Q: A histidine sits among acidic and nonpolar side chains on a helical surface of the target, a DUF6415 family natural product biosynthesis protein from Streptomyces.

The target sequence is: MTTAPGTVPRWVPKHDAAALADILAKAKAWQPLVIAGIFEDLDLALESPQPPPVEDLTALIGRLREHFRRLRDIAVSDPKFPPSDELEAVIKQGTPLYEAETPAGYRSALGLARRLAYAVHDLLDELITTLQDTE

The starting binder, a nanobody, is: QVQLQESGGGVVGPGGSLRLACAFSGRTLILLGIAWFRQTPGEERDFVAAIRLAVGRTSYGDFVEGRFTITRDNAKNTVNLQMNFLKPEDTADYYCAAKNYRSIGGEYDYWGQGTQVTVSS

The two are predicted to dock like this:
Amino acid sequence: MTTAPGTVPRWVPKHDAAALADILAKAKAWQPLVIAGIFEDLDLALESPQPPPVEDLTALIGRLREHFRRLRDIAVSDPKFPPSDELEAVIKQGTPLYEAETPAGYRSALGLARRLAYAVHDLLDELITTLQDTE
Amino acid sequence: QVQLQESGGGVVGPGGSLRLACAFSGRTLILLGIAWFRQTPGEERDFVAAIRLAVGRTSYGDFVEGRFTITRDNAKNTVNLQMNFLKPEDTADYYCAAKNYRSIGGEYDYWGQGTQVTVSS
């Protein structure tokens, strides 16, 4: 066999960013610009080689909290479709971060921003999985 | 930017055990989850198990039936898959994959090269 044993068949994602926005918009909760804003804030917290300046970090934390709140509200907004056990677990794990006071020190505040970013992504990921299963 | 390396594959008899490891390195701050997939020739890839790195939440494919356990060693940037009570149908190439913060749903951005598990009589 000429192919290396570790060669992985191509994985084709089910959804790009536009498809994710369409799923959330059909739930009547979100617009594509709001979804792009989530990923921009995840970039700022996690990938940017220059973390935000200290004066912008409080604003980033505020936006990440708002992203978490809005996703949580989508998850619990329809009493006909209560959140799954998995979605409830994700909400429960992120709630202490959402409720935490912003620390005064830069490194501690950056740590909170990053943990909020993880929680926001975790919630978005699980919410999309739930919505796909109901289609 | 992110590298994944599987290890621990091999040949065992039915009912045996193996422990797979996925070592990840590089820009690991962007990683939110690690999963294991498996594939037999001519078939689609099956989801085996996943772990969310920050909180440790795990999930498993239905066929696992409590036989496998996924764990993270925080000190070593390693995710392990303990496989017990192996059956011939568990024979496959096993791949670890990593989800970065831009991947949603069943999407994974980084893949290892795979490790072969063979369960034979």

With each chain numbered sequentially, that histidine is H121. What evidence is there about binding around it?

A: Every structure and outcome here is predicted by computation, and none is measured.

Q: The binder's L32, in CDR1, touches target Y118 and H121. Its I104, in CDR3, nestles among target L20, F39, H121, L124, D125 and I128. How does predicted affinity change with L32S plus I104G?

A: It falls sharply, and no reliable pose emerges. Glycine probably leaves a largely nonpolar pocket empty, though this variant cannot separate the substitutions.

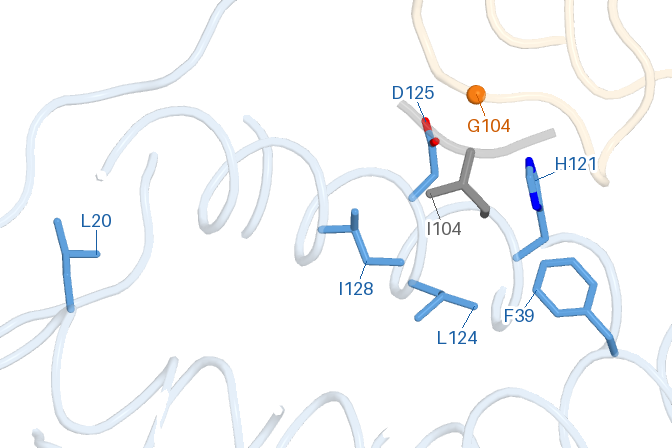
I104G is shown with the old side chain in gray, the new residue in orange, and target residues including L20, F39 and I128 in blue. Each close-up shows one of several predicted models, with close polar atoms joined by dashes; some don't hold up in repeat predictions, and the text doesn't count them.

Q: Binder G105, in CDR3, hydrogen-bonds through its backbone to target D125. G105R with L32P: keep or toss?

A: Toss; predicted binding is far worse, with no dependable placement. Arginine may crowd the loop, or proline may distort CDR1.

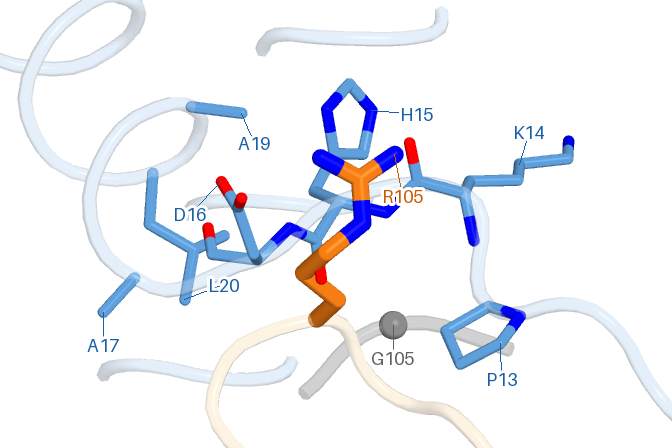
G105R is laid onto the earlier design's pose near target P13, H15 and L20.

Q: Binder Y108, in CDR3, only grazes target W11. Is L32S with Y108N positive, negative or null for affinity?

A: Null, the predictions suggest, so the starting design stays. The pose shifts and S32 hydrogen-bonds to target H121. Binder R52 gains a salt bridge to target E126, while binder R57 loses one to D122. Serine's acceptability here points toward I104G as the earlier problem.

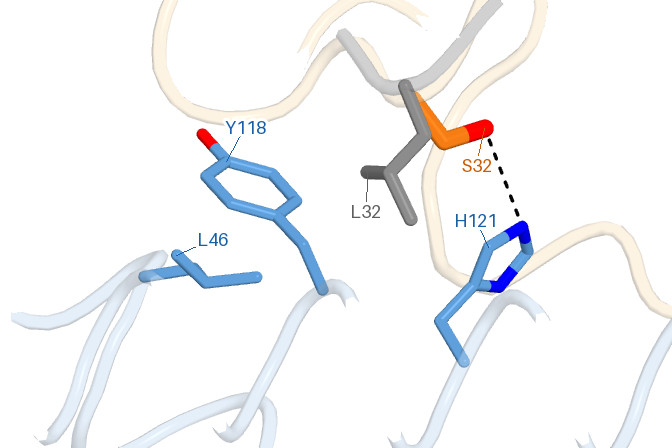
L32S appears beside target L46, Y118 and H121.

Q: Binder I30, in CDR1, rests against target E47. Binder R52, in CDR2, hydrogen-bonds to target H121 and pairs with D122 and D125. Would I30P with R52S make a stronger or weaker candidate?

A: Much weaker, as modelled, with no convincing complex. Losing a positive charge beside those acids is a plausible cause, but proline could also contribute.

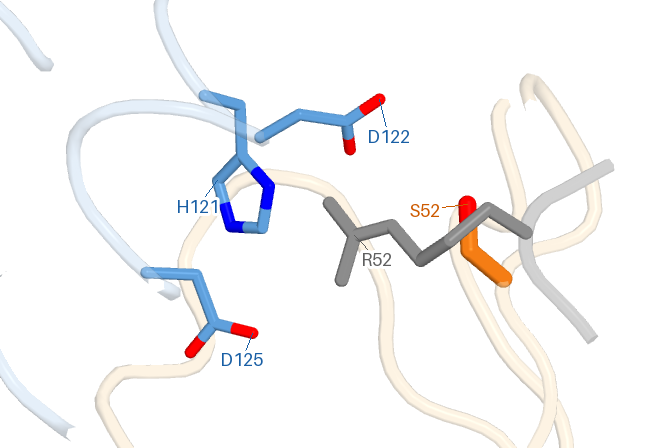
R52S is drawn with target H121, D122 and D125.

Q: After Y108R, at that glancing contact with target W11, does the binder attach better?

A: No, it is predicted to attach less well, and its placement is uncertain. So faint an original contact does not explain the loss.

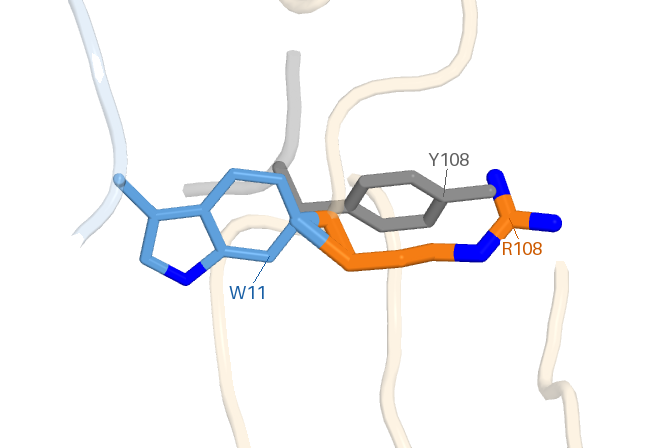
Y108R is shown near target W11.

Q: Binder Y101, in CDR3, lies against target L42 and L46 and hydrogen-bonds to D43, E47 and, through its backbone, H121. Describe the effect of Y101S.

A: Predicted affinity drops steeply, leaving no trustworthy pose. Serine is probably too short to cover this surface and reach the acids.

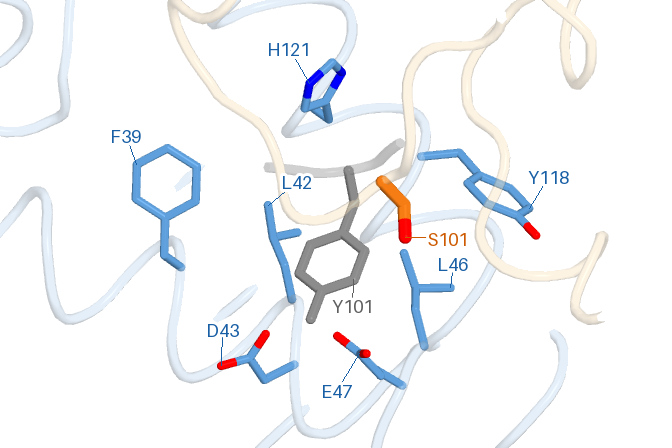
Y101S is overlaid on the earlier design's pose beside target L42, D43, L46 and E47.

Q: Binder S59, in CDR2, has no consistent target contact. S59K: keep or toss?

A: Keep; modelled binding improves, making this the best design so far. K59 forms a salt bridge with target E126, apparently reaching an acid that serine cannot. Binder R27 and E107 also gain hydrogen bonds to the target backbone at L46 and K14, respectively.

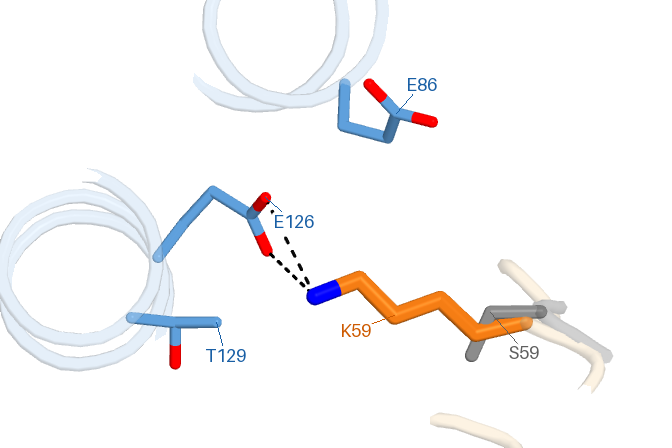
S59K appears with target E86, E126 and T129.

Q: With K59 carried forward, rate L32M, which replaces the leucine against target Y118 and H121.

A: Strongly negative in the prediction, with no settled pose. Methionine's longer, flexible chain may fit poorly among its present neighbours.

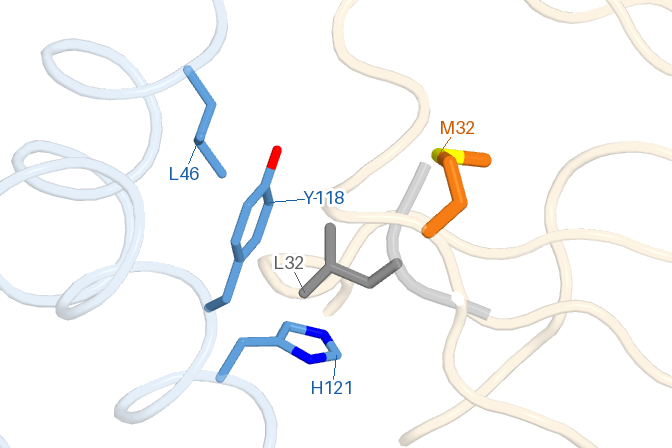
L32M is laid onto the earlier design's pose by target L46, Y118 and H121.

Q: Binder L29, in CDR1, touches target L46 and R114, and its backbone bonds to Y118. Binder N100, in CDR3, brushes target H121. Is L29I with N100S stronger or weaker?

A: Neither; predicted binding seems equivalent, and the pair is not retained. I29 has no stable contact, and S100 still only brushes H121. Binder R27 lets go of target L46 and E47, while binder I30 picks up L46, perhaps compensating.

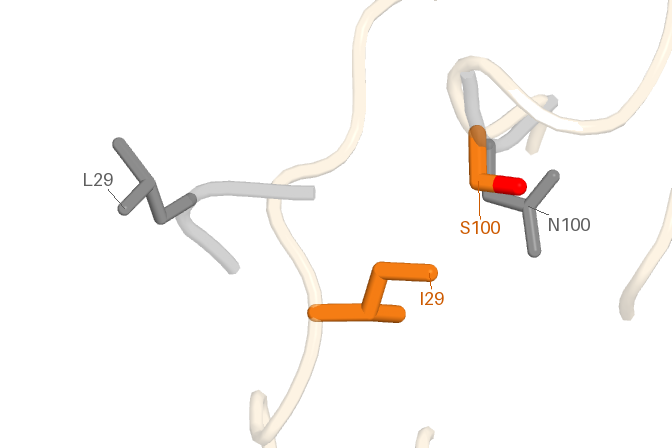
L29I and N100S are shown with the old binder laid onto the new pose and no target residue close enough to draw.

Q: Does I104N, in the pocket lined by target L20, F39 and I128, help the binder attach?

A: No, computed attachment is far poorer, and no clear pose forms. Asparagine is near isoleucine in size but polar, suggesting that the pocket needs a nonpolar occupant.

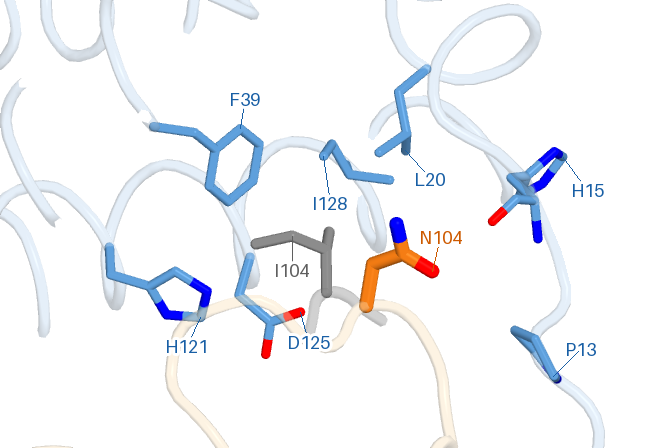
I104N is drawn amid target L20, F39, H121 and I128.

Q: Binder R57, in CDR2, touches target V90, hydrogen-bonds to Q93 and pairs with D122. What happens with R57L plus the pocket substitution I104V?

A: Predicted affinity rises, and both carry forward. In a shifted pose, L57 and K59 lean on target E86, while V104 touches target L124, D125 and I128. Binder R52 loses its hydrogen bond to target H121 but gains a salt bridge to E126. Valine plausibly preserves enough nonpolar packing, though neither substitution can be credited alone.

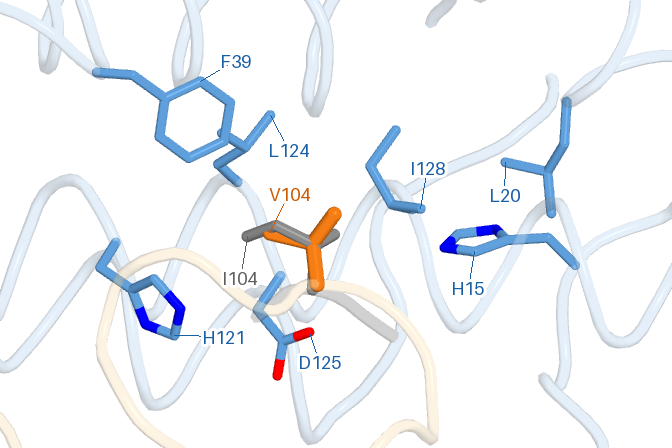
I104V appears among target F39, L124, D125 and I128.

Q: Binder K59 now rests against target W11 and E86. K59I: keep or toss?

A: Toss; binding is expected to worsen. I59 scarcely reaches E86, and a long, positive side chain probably suits this acidic neighbourhood better.

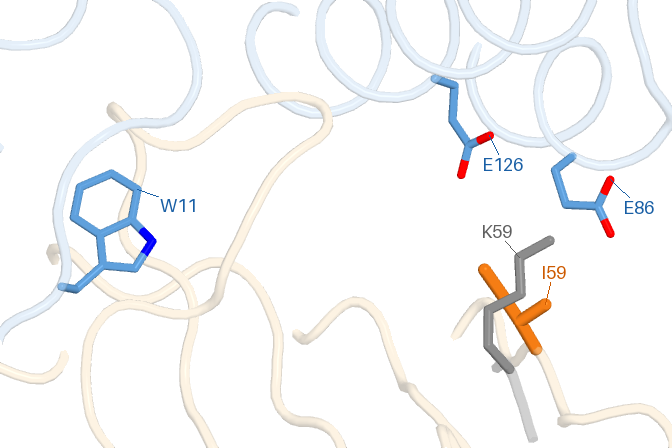
K59I is shown with target W11, E86 and E126.

Q: Binder R52 now pairs with target D122, D125 and E126, and binder L32 still meets Y118 and H121. Rate L32F with R52N.

A: Heavily negative for predicted affinity, without a credible pose. Asparagine cannot form those salt bridges, and phenylalanine may be too bulky; either could be responsible.

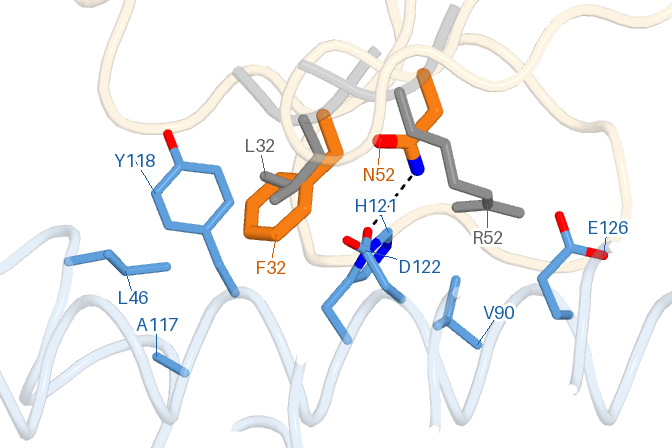
L32F and R52N are drawn near target Y118, H121, D122 and E126.

Q: Would L32F alone be stronger or weaker?

A: Far weaker by prediction, again with no reliable pose. A rigid ring probably crowds target Y118 and H121. Since this suffices for a large loss, the cost of R52N remains unknown.

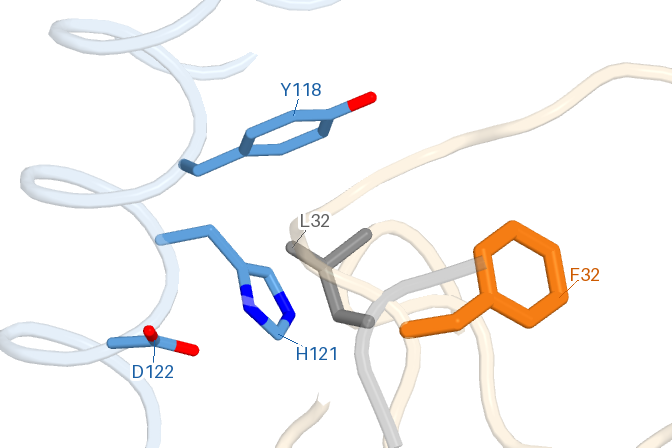
L32F is overlaid on the earlier design's pose beside target Y118, H121 and D122.

Q: Binder R27, in CDR1, hydrogen-bonds to the backbone of target E47. Is attachment better after R27K?

A: No, it is modelled about as before, so arginine stays. The pose shifts and K27 forms a salt bridge with E47, suggesting that either positive residue serves.

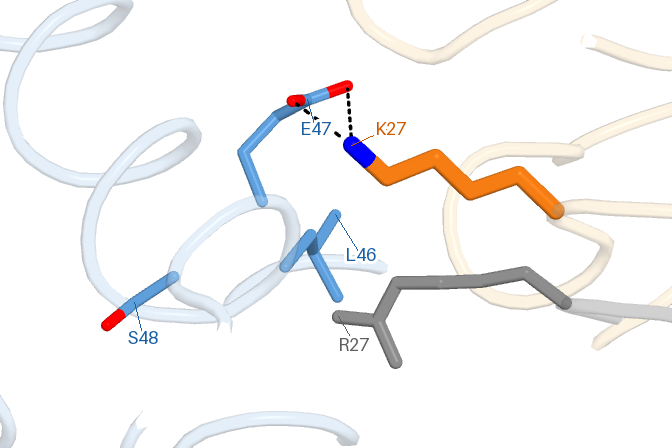
R27K appears alongside target L46, E47 and S48.

Q: Binder L31, in CDR1, makes no lasting target contact. Describe the change with L31V.

A: Predicted affinity rises, and V31 joins the best design so far. It makes no lasting contact either, so the contacts leave the gain unexplained.

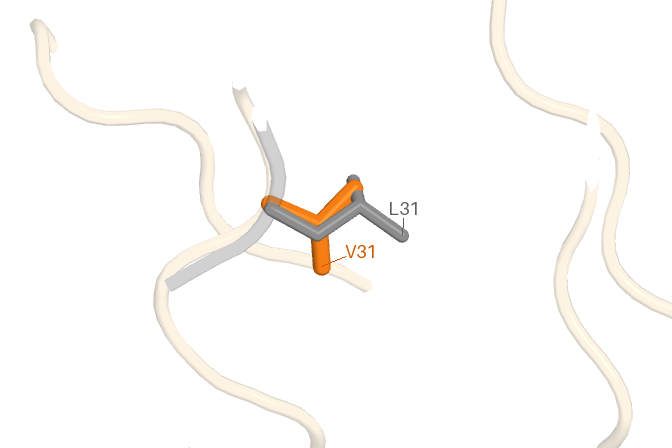
L31V is shown with no target residue near enough to draw.

Q: Binder L32 still touches target Y118 and H121, and binder Y101 spans target L42, D43, L46 and E47. L32M with Y101R: keep or toss?

A: Keep; computed binding improves. R101 touches target L42 and forms salt bridges with D43 and E47, while M32 adds target L46 to leucine's contacts. Binder I30 gains target L46 as binder L29 loses L46 and R114. Binder V104 reaches target F39, and the backbone of binder N100 bonds to target H121.

Arginine's charge plausibly suits the acids, but its effect is not isolated. L32M alone is very damaging in an earlier design, so methionine's fit seems to depend on the other substitutions.

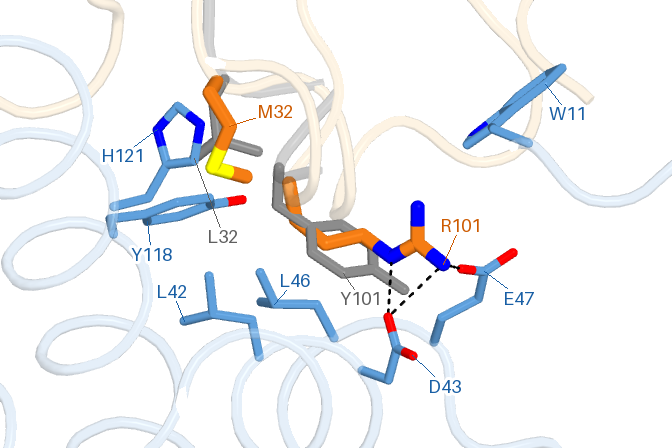
Y101R and L32M are drawn with target L42, D43, L46, E47, Y118 and H121.

Q: Which design is best overall?

A: The one combining L31V, L32M, R57L, S59K, Y101R and I104V. It is predicted to bind far better than the start, with a confidently modelled interface.

Its sequence is: QVQLQESGGGVVGPGGSLRLACAFSGRTLIVMGIAWFRQTPGEERDFVAAIRLAVGLTKYGDFVEGRFTITRDNAKNTVNLQMNFLKPEDTADYYCAAKNRRSVGGEYDYWGQGTQVTVSS

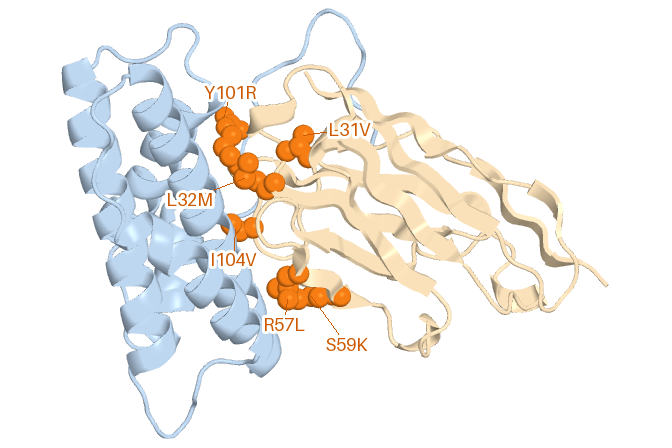
The whole final complex has the target in pale blue, the binder in pale orange, and side chains that differ from the start as orange spheres.

Q: What does this target want from a binder?

A: The predictions favor long, positive side chains facing its acids. Binder R52, K59 and K99 serve the target's D122, D125 and E126 cluster, while binder R27, R101 and R102 serve its D43 and E47. Between these patches, CDR3 backbone hydrogen bonds hold target H121 and D125.

They also favor nonpolar isoleucine or valine at binder position 104. Binder position 32, against target Y118 and H121, takes leucine, or serine or methionine in certain combinations.

They argue against phenylalanine at 32, a short side chain at 101, a polar one at 104, arginine at 108 and giving up lysine at 59. CDR1 prolines, G105R and replacing R52 also look risky, though that evidence comes only from paired substitutions.